The target is a gamma-glutamylcyclotransferase family protein from Synechococcales: MAGFNSSGDSDPQLVFVYGTLKRGMANHAQLAGTPCLGTAQLQGFSLYDLGPFPMAIATGDPQHRLEGELYAVSPQLLEQLDRFEGAPRLYQRQRQRLGDGRPVWLYVGQPRQVRHVQRIDSGRWLKPPPTSAPPGPGPSPGPKR

The starting binder is a 71-residue minibinder: DEEEEEREIRRAIRRFLESKGVKYKSIKEDFREFMRQQGLDVEDMAREDVRARMFLKFIFLEFLEVLDELD

In silico complex, binder last:
């Protein structure tokens, strides 16, 4: 079969980010300079505070709202985000629809992962304000994985 | 190997949680204390680089799993 195929596997897909990937948050650089397309809300998700990062859990309850930002990412960037989020082992990438019907991806956890964790009732994760004292001598992180 | 290191991490978490007692209202503070005993500051790791953040996610989720097992 001859011919060129400019199929949709190179088309950007929408990703909804609600945590540390948001503008001004610690891991925003993982979006590789992709411009923010604006803010959005999803229904059916509760948000939990794990401390330095949050986790959304699918609930199916339309009164549970999750606030976030939209990005159009290439399939390659989407794979990089999967690796960053440890999907599917740590977070799962799940398909959802925006209020206008557009499909989006987001990274969610499982209920057991937040069983003992405080819910963020607003559905909006905010960077904690900086303190006037550092948490201690600036240790170098040493990841093993 | 990586499986052995994961087992050692889980054992260290279990020892910590057993000595501390399970306290659901202080999970985040207990995790910070565990990490501090390992020479690591949770807030600094969250702001450093992607490897530190991935490791932090892994350790915290293992911490929650061991906590759930002890419950």
């Amino acid at each position: 079969m001859a011919g060129f195929n400019s199929s949709g596997d190179s088309d950007p897909q929408l990703v909804f980010v609600y945590g540390t990937l948001k503008r001004g948050m610690a891991n925003h650089a993982q979006l590789a300079g992709t411009p923010c397309l604006g803010t959005a809300q999803l229904q059916g998700f509760s948000l939990y505070d794990l401390g330095p990062f949050p986790m959304a859990i699918a609930t199916g309850d339309p009164q549970h709202r999750l606030e976030g930002e939209l990005y159009a990412v290439s399939p390659q960037l989407l794979e990089q985000l999967d690796r960053f989020e440890g999907a599917p082992r740590l977070y799962q990438r799940q398909r959802q629809r925006l209020g206008d019907g557009r499909p989006v991806w987001l990274y969610v956890g499982q209920p057991r992962q937040v069983r003992h964790v405080q819910r963020i009732d607003s559905g909006r994760w905010l960077k904690p304000p900086p303190t006037s004292a550092p948490p201690g001598p600036g240790p170098s992180p040493g990841p093993k994985r | 190997d990586e499986e052995e290191e994961e087992r050692e991490i889980r054992r260290a978490i279990r020892r910590f949680l057993e000595s501390k007692g399970v306290k659901y209202k202080s999970i985040k503070e207990d995790f910070r204390e565990f990490m501090r005993q390992q020479g690591l500051d949770v807030e600094d790791m969250a702001r450093e680089d992607v490897r530190a953040r991935m490791f932090l996610k892994f350790i915290f989720l293992e911490f929650l799993e061991v906590l759930d097992e002890l419950d």

The site combines nonpolar target residues (Leu50, Pro52, Phe53, Phe84, Leu90) with charged ones (Asp49, Glu85, Arg89) and a stretch running from Arg112 to Gln118. The binder meets it mainly through its fourth helix. Every structure here is a computed model, and every binding outcome is a prediction drawn from such models, not a measurement.

Each variant is made from, and compared with, the working design, meaning the best so far. Substitutions are always in the binder, and the partners named for them belong to the target.

## Variant 1

Lys28 forms a salt bridge with Asp49 and touches Leu50, while Leu61 rests against Leu90. What follows from changing lysine 28 to serine and leucine 61 to methionine?

Result: Predicted affinity increases, and this becomes the working design. Ser28 keeps Leu50 but gives up the salt bridge, and Met61 reaches Arg89 as well as Leu90. The binder shifts, its Glu65 trading target Arg112 for Arg89, so the gain may come from the overall fit.

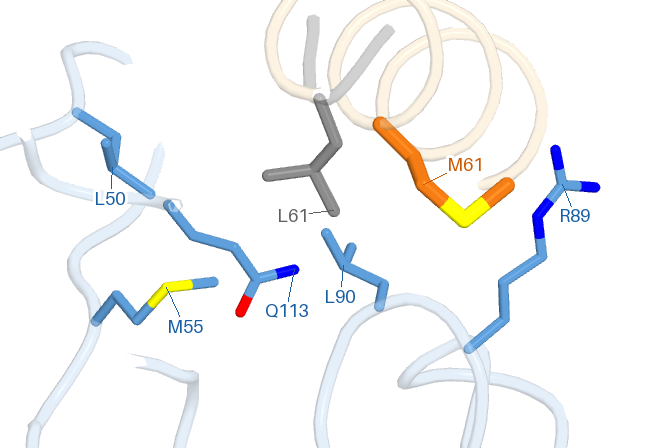
Leucine 61 to methionine near target Arg89 and Leu90, with the old side chain gray, the new one orange and target residues blue. Throughout, dashed lines are the polar contacts of just the one model drawn; some don't hold up in repeat predictions, and the text doesn't count them.

## Variant 2

Ile27 grazes Arg115 and Val117, Glu43 has no steady partner, and Arg47 lies against Pro130. How does the binder fare with isoleucine 27 to leucine, glutamate 43 to alanine and arginine 47 to phenylalanine?

Result: The combination is predicted to weaken binding and is dropped. It yields no reliable model of the complex, so the cause is unclear.

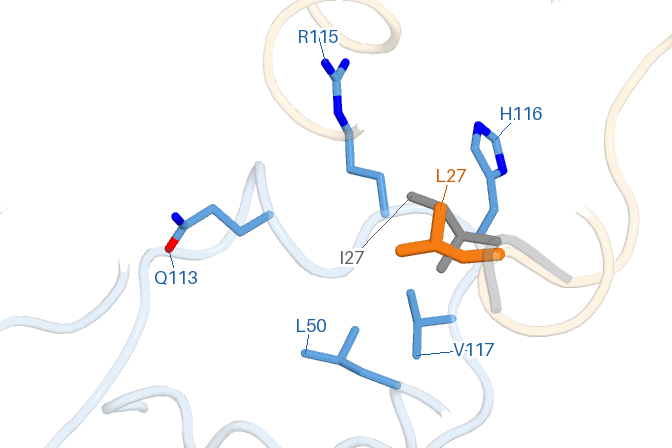
Isoleucine 27 to leucine, overlaid on the earlier pose near target Arg115, His116 and Val117.

## Variant 3

Ile27 still only skims the target, and Phe60 sits against Leu50 and Phe53. What do isoleucine 27 to valine and phenylalanine 60 to methionine do?

Result: The pair is predicted to be helpful and is kept. Val27 contacts His116 and Val117, and Met60 retains both partners. As the pose shifts, binder Leu67 gains target His116, though Glu65 loses its salt bridge to Arg89. Slimmer side chains may let the surfaces settle together.

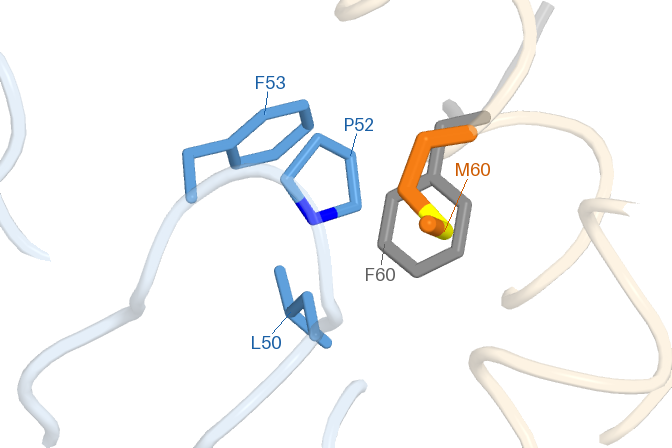
Phenylalanine 60 to methionine beside target Leu50, Pro52 and Phe53.

## Variant 4

Tyr24 leans on His116, while Asp71 forms a salt bridge with Arg115 and a hydrogen bond with His116. What is the effect of tyrosine 24 to arginine with aspartate 71 to glutamate?

Result: Predicted affinity decreases sharply, with no dependable pose, and neither is kept. Arginine may be unwelcome near target Arg115, or the longer acid may miss its partners.

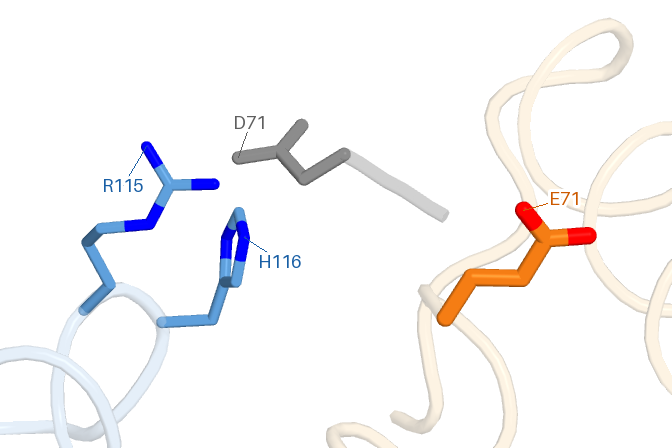
Aspartate 71 to glutamate, overlaid on the earlier pose beside target Arg115 and His116.

## Variant 5

Ser26 lies in a loop and has no lasting target contact. What happens with serine 26 to proline alone?

Result: It is predicted to be very harmful and is rejected. The binder cannot be placed with confidence, and contacts offer no explanation. Proline restricts the backbone, which may suit the loop poorly in this particular design.

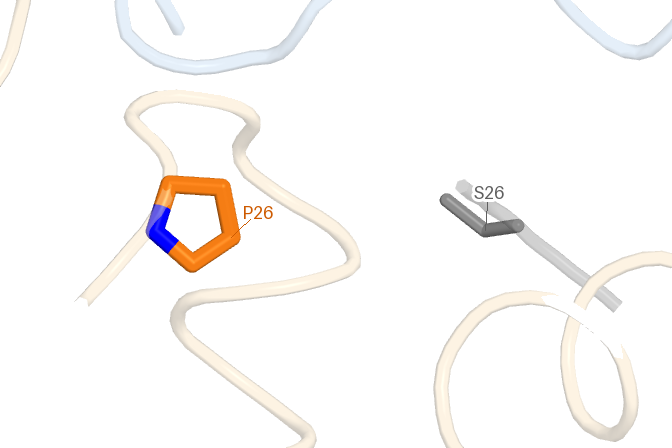
Serine 26 to proline, overlaid on the earlier pose, with no target residue near enough to draw.

## Variant 6

Val27 touches His116 and Val117, Ala46 hardly reaches the target, and Asp68 pairs with Arg115. What comes of valine 27 to methionine, alanine 46 to leucine and aspartate 68 to glutamate?

Result: Together they are predicted to strengthen binding, and all carry forward. Met27 contacts Leu50 and His116, Leu46 reaches Pro52 and Pro130, and Glu68 keeps its salt bridge while also touching Arg112. Added reach plausibly helps, though no single substitution can be credited.

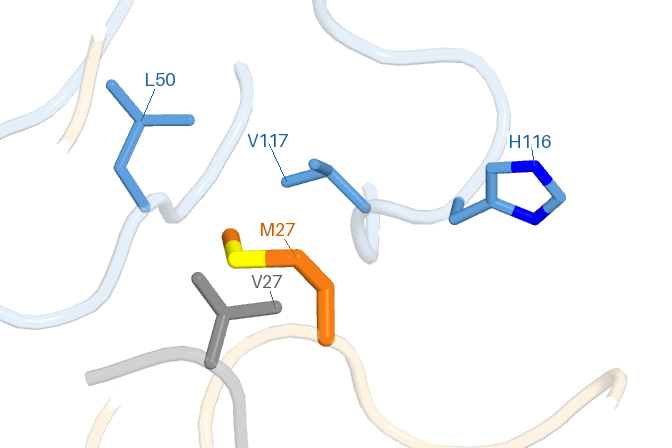
Valine 27 to methionine among target Leu50, His116 and Val117.

## Variant 7

Glu43 brushes Pro130, Val50 meets Phe84, and Leu64 meets Leu50. How do glutamate 43 to histidine, valine 50 to histidine and leucine 64 to phenylalanine turn out?

Result: A large decrease in predicted affinity, without a trustworthy pose, rules them out. Larger rings at positions 50 and 64 could crowd existing nonpolar contacts.

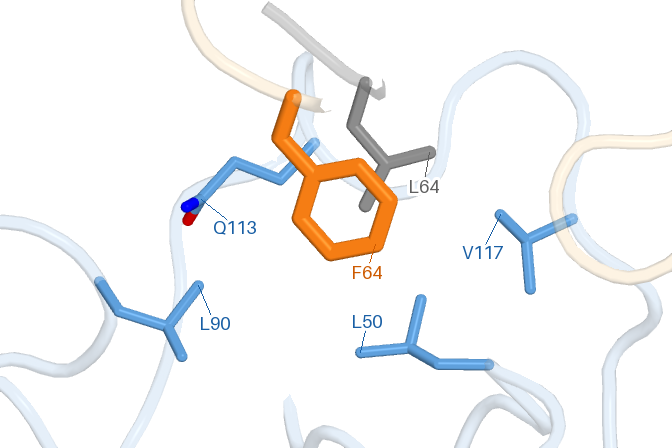
Leucine 64 to phenylalanine near target Leu50, Leu90, Gln113 and Val117.

## Variant 8

Glu43 is just within reach of Pro130, as Phe58 is of Arg89 and Leu90. What do glutamate 43 to aspartate and phenylalanine 58 to tryptophan change?

Result: The pair is predicted to be harmful and is set aside. Asp43 contacts Pro130, but Trp58 remains peripheral. Binder Glu6 loses its salt bridge to Arg89 and Tyr24 loses His116, which may outweigh the new contact.

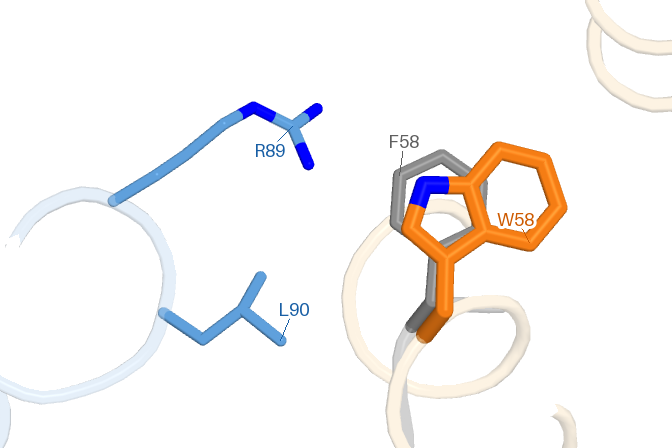
Phenylalanine 58 to tryptophan near target Arg89 and Leu90.

## Variant 9

Leu46 and Leu56 both press against Pro52, and Leu46 also meets Pro130, which Glu43 grazes. What follows from glutamate 43 to methionine, leucine 46 to valine and leucine 56 to isoleucine?

Result: These are predicted to weaken binding greatly and are discarded. The pose is uncertain, but valine and isoleucine branch near the backbone, which suits helices less well and could spoil the fit around Pro52.

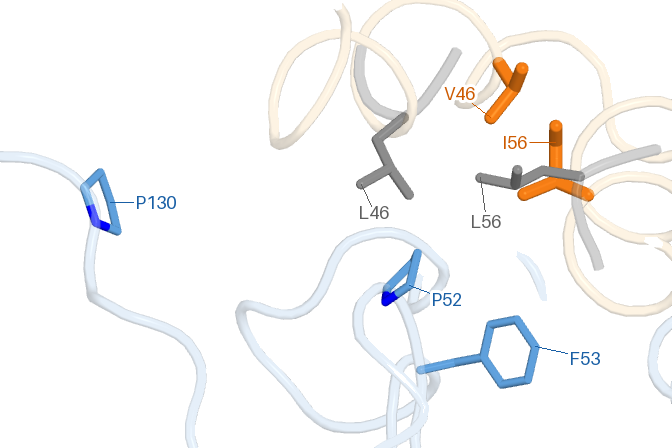
Leucine 56 to isoleucine and leucine 46 to valine near target Pro52, Phe53 and Pro130.

## Variant 10

Met54 lies against Phe84, and Met60 spans Leu50, Pro52 and Phe53. What is the outcome of methionine 54 to glutamate with methionine 60 to leucine?

Result: Predicted affinity decreases steeply, so the working design stands. In a shifted pose, Leu60 keeps the same partners while Glu54 all but loses Phe84. A charge facing that aromatic ring is the likelier culprit, though it is not tested alone.

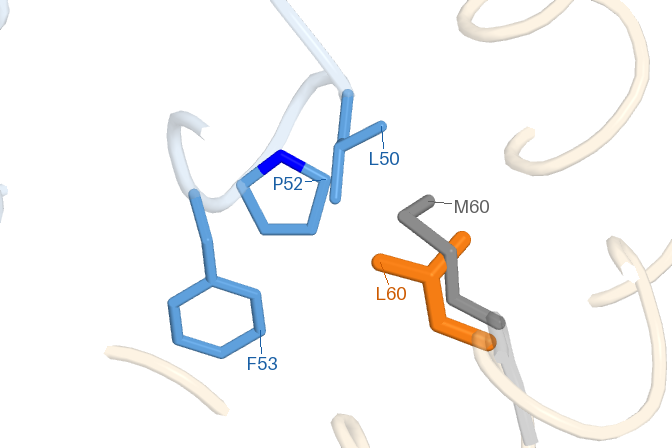
Methionine 60 to leucine beside target Leu50, Pro52 and Phe53.

## Variant 11

Leu46 contacts Pro52 and Pro130, Glu65 skims Arg112, and Asp71 engages Arg115 and His116. How does the binder respond to leucine 46 to histidine, glutamate 65 to proline and aspartate 71 to serine?

Result: The set is predicted to be strongly harmful and is dropped, with no credible pose found. Proline could disrupt the fourth helix, serine cannot form a salt bridge, and histidine makes a nonpolar contact more polar.

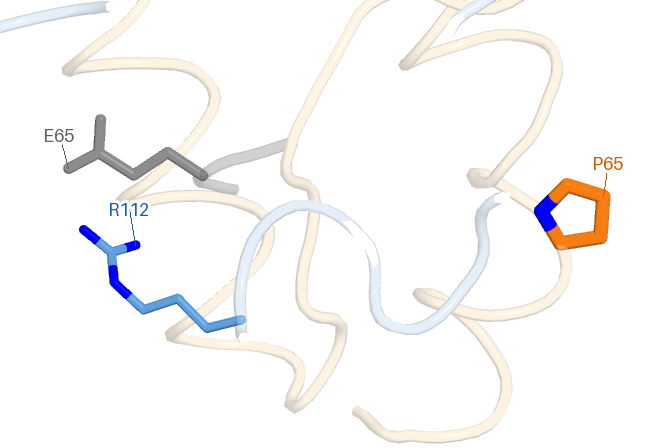
Glutamate 65 to proline, overlaid on the earlier pose near target Arg112.

## Variant 12

Arg53 makes a hydrogen bond to Asn27. What does arginine 53 to valine do by itself?

Result: It is predicted to strengthen binding and joins the working design. Val53 rests against Asn27 and Phe84. A compact nonpolar contact with the ring seems to be worth more than a hydrogen bond from a long, flexible side chain.

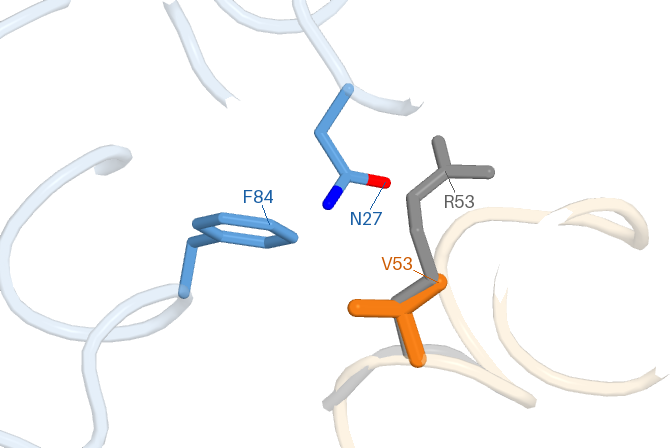
Arginine 53 to valine near target Asn27 and Phe84, with the old binder overlaid on the new pose.

## Variant 13

Arg10 sits near the like-charged Arg89. Lys57 lies along Phe53, Phe84 and Leu90 and forms a salt bridge with Glu85. What happens with arginine 10 to leucine and lysine 57 to glutamate?

Result: Predicted affinity decreases greatly, and both are rejected. No convincing pose emerges. An acid facing Glu85 would turn attraction into repulsion, probably overwhelming any relief near Arg89.

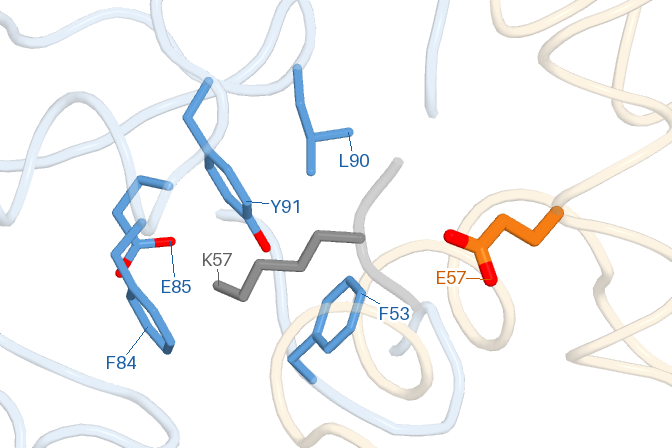
Lysine 57 to glutamate, overlaid on the earlier pose among target Phe53, Phe84, Glu85 and Leu90.

## Variant 14

Leu56 and Met60 share Pro52 and Phe53, and Met60 also touches Leu50. What results from leucine 56 to tyrosine and methionine 60 to phenylalanine?

Result: The pair is predicted to weaken binding severely and is not kept. Its placement is unreliable. The starting binder accommodates Phe60, so the trouble may be Tyr56 or the combined bulk of two rings.

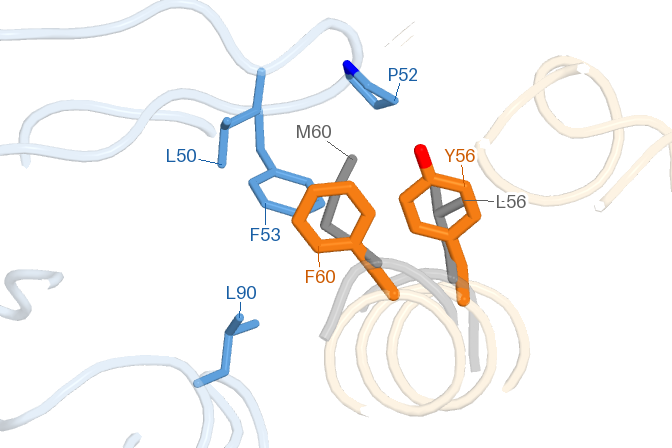
Methionine 60 to phenylalanine and leucine 56 to tyrosine near target Leu50, Pro52 and Phe53.

## Variant 15

Ser26 now grazes His116, Met61 contacts Arg89 and Leu90, and Glu62 forms a salt bridge with Arg89. What about serine 26 to proline, methionine 61 to alanine and glutamate 62 to leucine?

Result: The three are predicted to be helpful and are carried forward. Ala61 keeps both partners, Pro26 brushes Gln118, and Leu62 gives up the salt bridge. Binder Lys57 lies more closely against Glu85, perhaps because alanine allows a nearer approach, while Tyr24 loses His116. The contacts explain little, and the contrast with variant 5 suggests that proline's effect depends on the surrounding sequence.

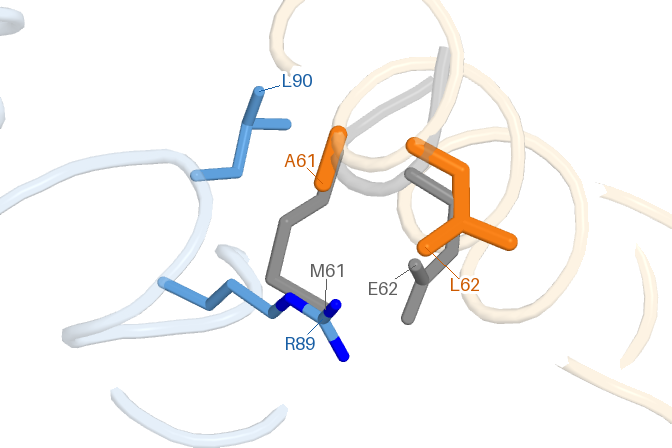
Methionine 61 to alanine and glutamate 62 to leucine beside target Arg89 and Leu90.

## Variant 16

Met27 now touches Leu50 and Val117, and Met54 touches Arg83 and Phe84. How do methionine 27 to valine and methionine 54 to isoleucine fare?

Result: Predicted affinity increases, and both are adopted. Val27 contacts His116 and Val117 and forms a backbone-to-backbone hydrogen bond with His116, which binder Tyr24 also regains. Ile54 keeps Phe84. The shorter residue at 27 may let the backbones meet, although Ile54 could contribute too.

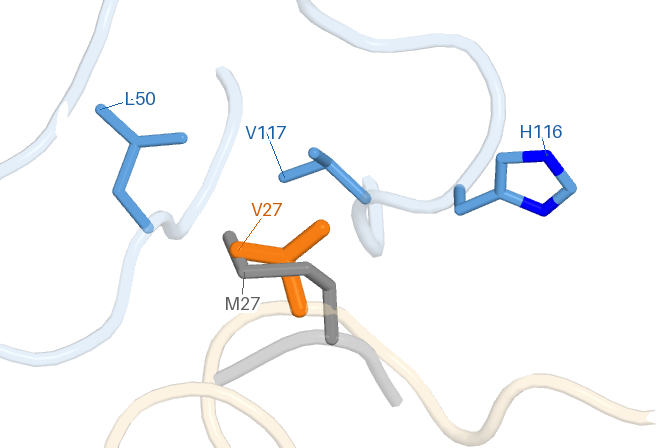
Methionine 27 to valine among target Leu50, His116 and Val117.

## Variant 17

Glu43 has no consistent partner, and Ile54 rests against Phe84. What follows from glutamate 43 to lysine and isoleucine 54 to phenylalanine?

Result: This variant is predicted to be very harmful and is dropped. With the pose in doubt, crowding at Phe84 is only a possibility, and the charge reversal may also matter.

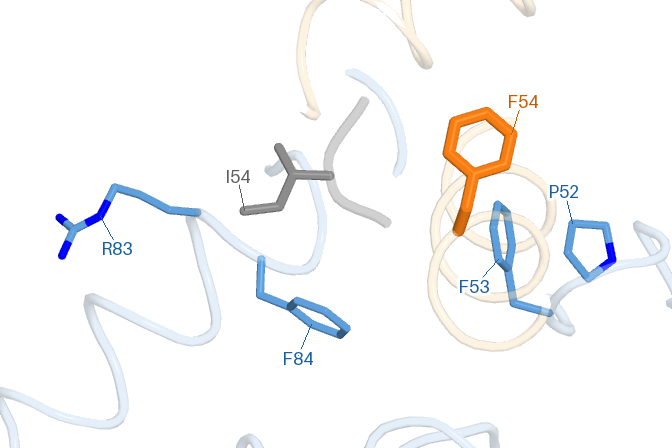
Isoleucine 54 to phenylalanine, overlaid on the earlier pose near target Arg83 and Phe84.

## Variant 18

Val27 engages His116 and Val117, Glu43 remains unpaired, and Lys57 bridges to Glu85 amid Phe53, Phe84 and Leu90. What comes of valine 27 to arginine, glutamate 43 to alanine and lysine 57 to methionine?

Result: They are predicted to weaken binding greatly and are rejected, with no well-defined pose. Methionine resembles lysine's stem but lacks the charge to pair with Glu85, and arginine may be too large and charged for the space beside His116.

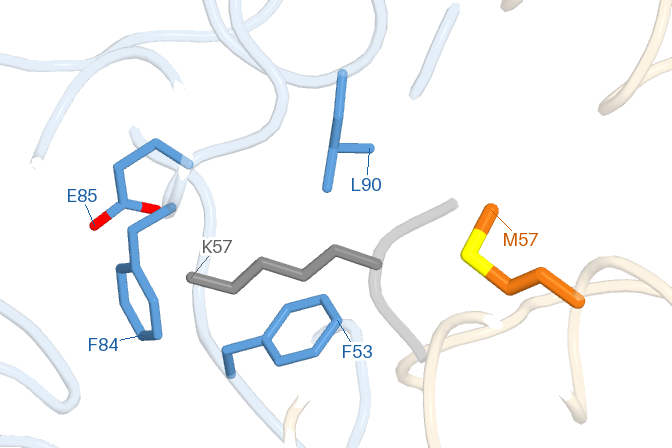
Lysine 57 to methionine, overlaid on the earlier pose among target Phe53, Phe84, Glu85 and Leu90.

## What the target wants

The best design is variant 16: DEEEEEREIRRAIRRFLESKGVKYKPVSEDFREFMRQQGLDVEDMLREDVRAVIFLKFIMALFLEVLEELD

Its predicted affinity is far higher than that of the starting binder, and its interface is modelled with confidence.

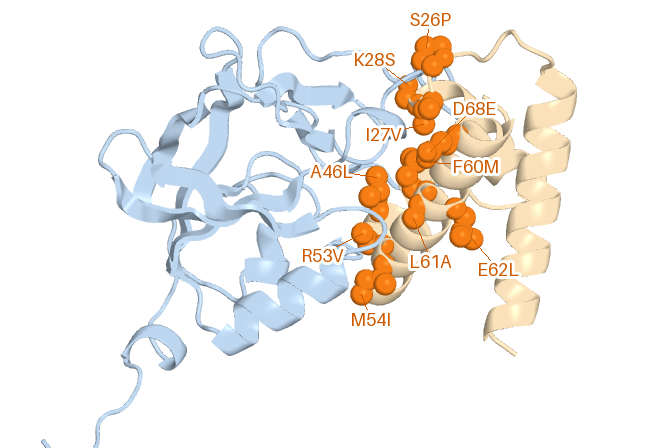
The final complex, with the target pale blue, the binder pale orange and side chains that differ from the start as orange spheres.

The predictions favor small to medium nonpolar side chains at the center. Binder Val50, Val53 and Ile54 gather around target Phe84, while Leu46, Leu56, Met60 and Leu64 cover the patch formed by target Leu50, Pro52 and Phe53. Alanine suffices at binder position 61. Beside target His116, the favored arrangement has Tyr24 and a compact Val27 whose backbone makes a hydrogen bond.

They also favor complementary charges: binder Lys57 for target Glu85, Glu6 and Glu65 for Arg89, Glu68 for Arg112, and Asp71 for Arg115. Not every salt bridge is needed, since those from binder positions 28 and 62 are lost in variants with higher predicted affinity.

The predictions disfavor new rings at binder positions 50, 54, 56 and 64, an acid at 54, loss of the positive charge at 57, and proline within the fourth helix. Every variant altering Glu43 also has lower predicted affinity, despite that residue's scant contact. These warnings all come from combined substitutions, so they are tentative, and valine at 53 is the only predicted gain shown in isolation.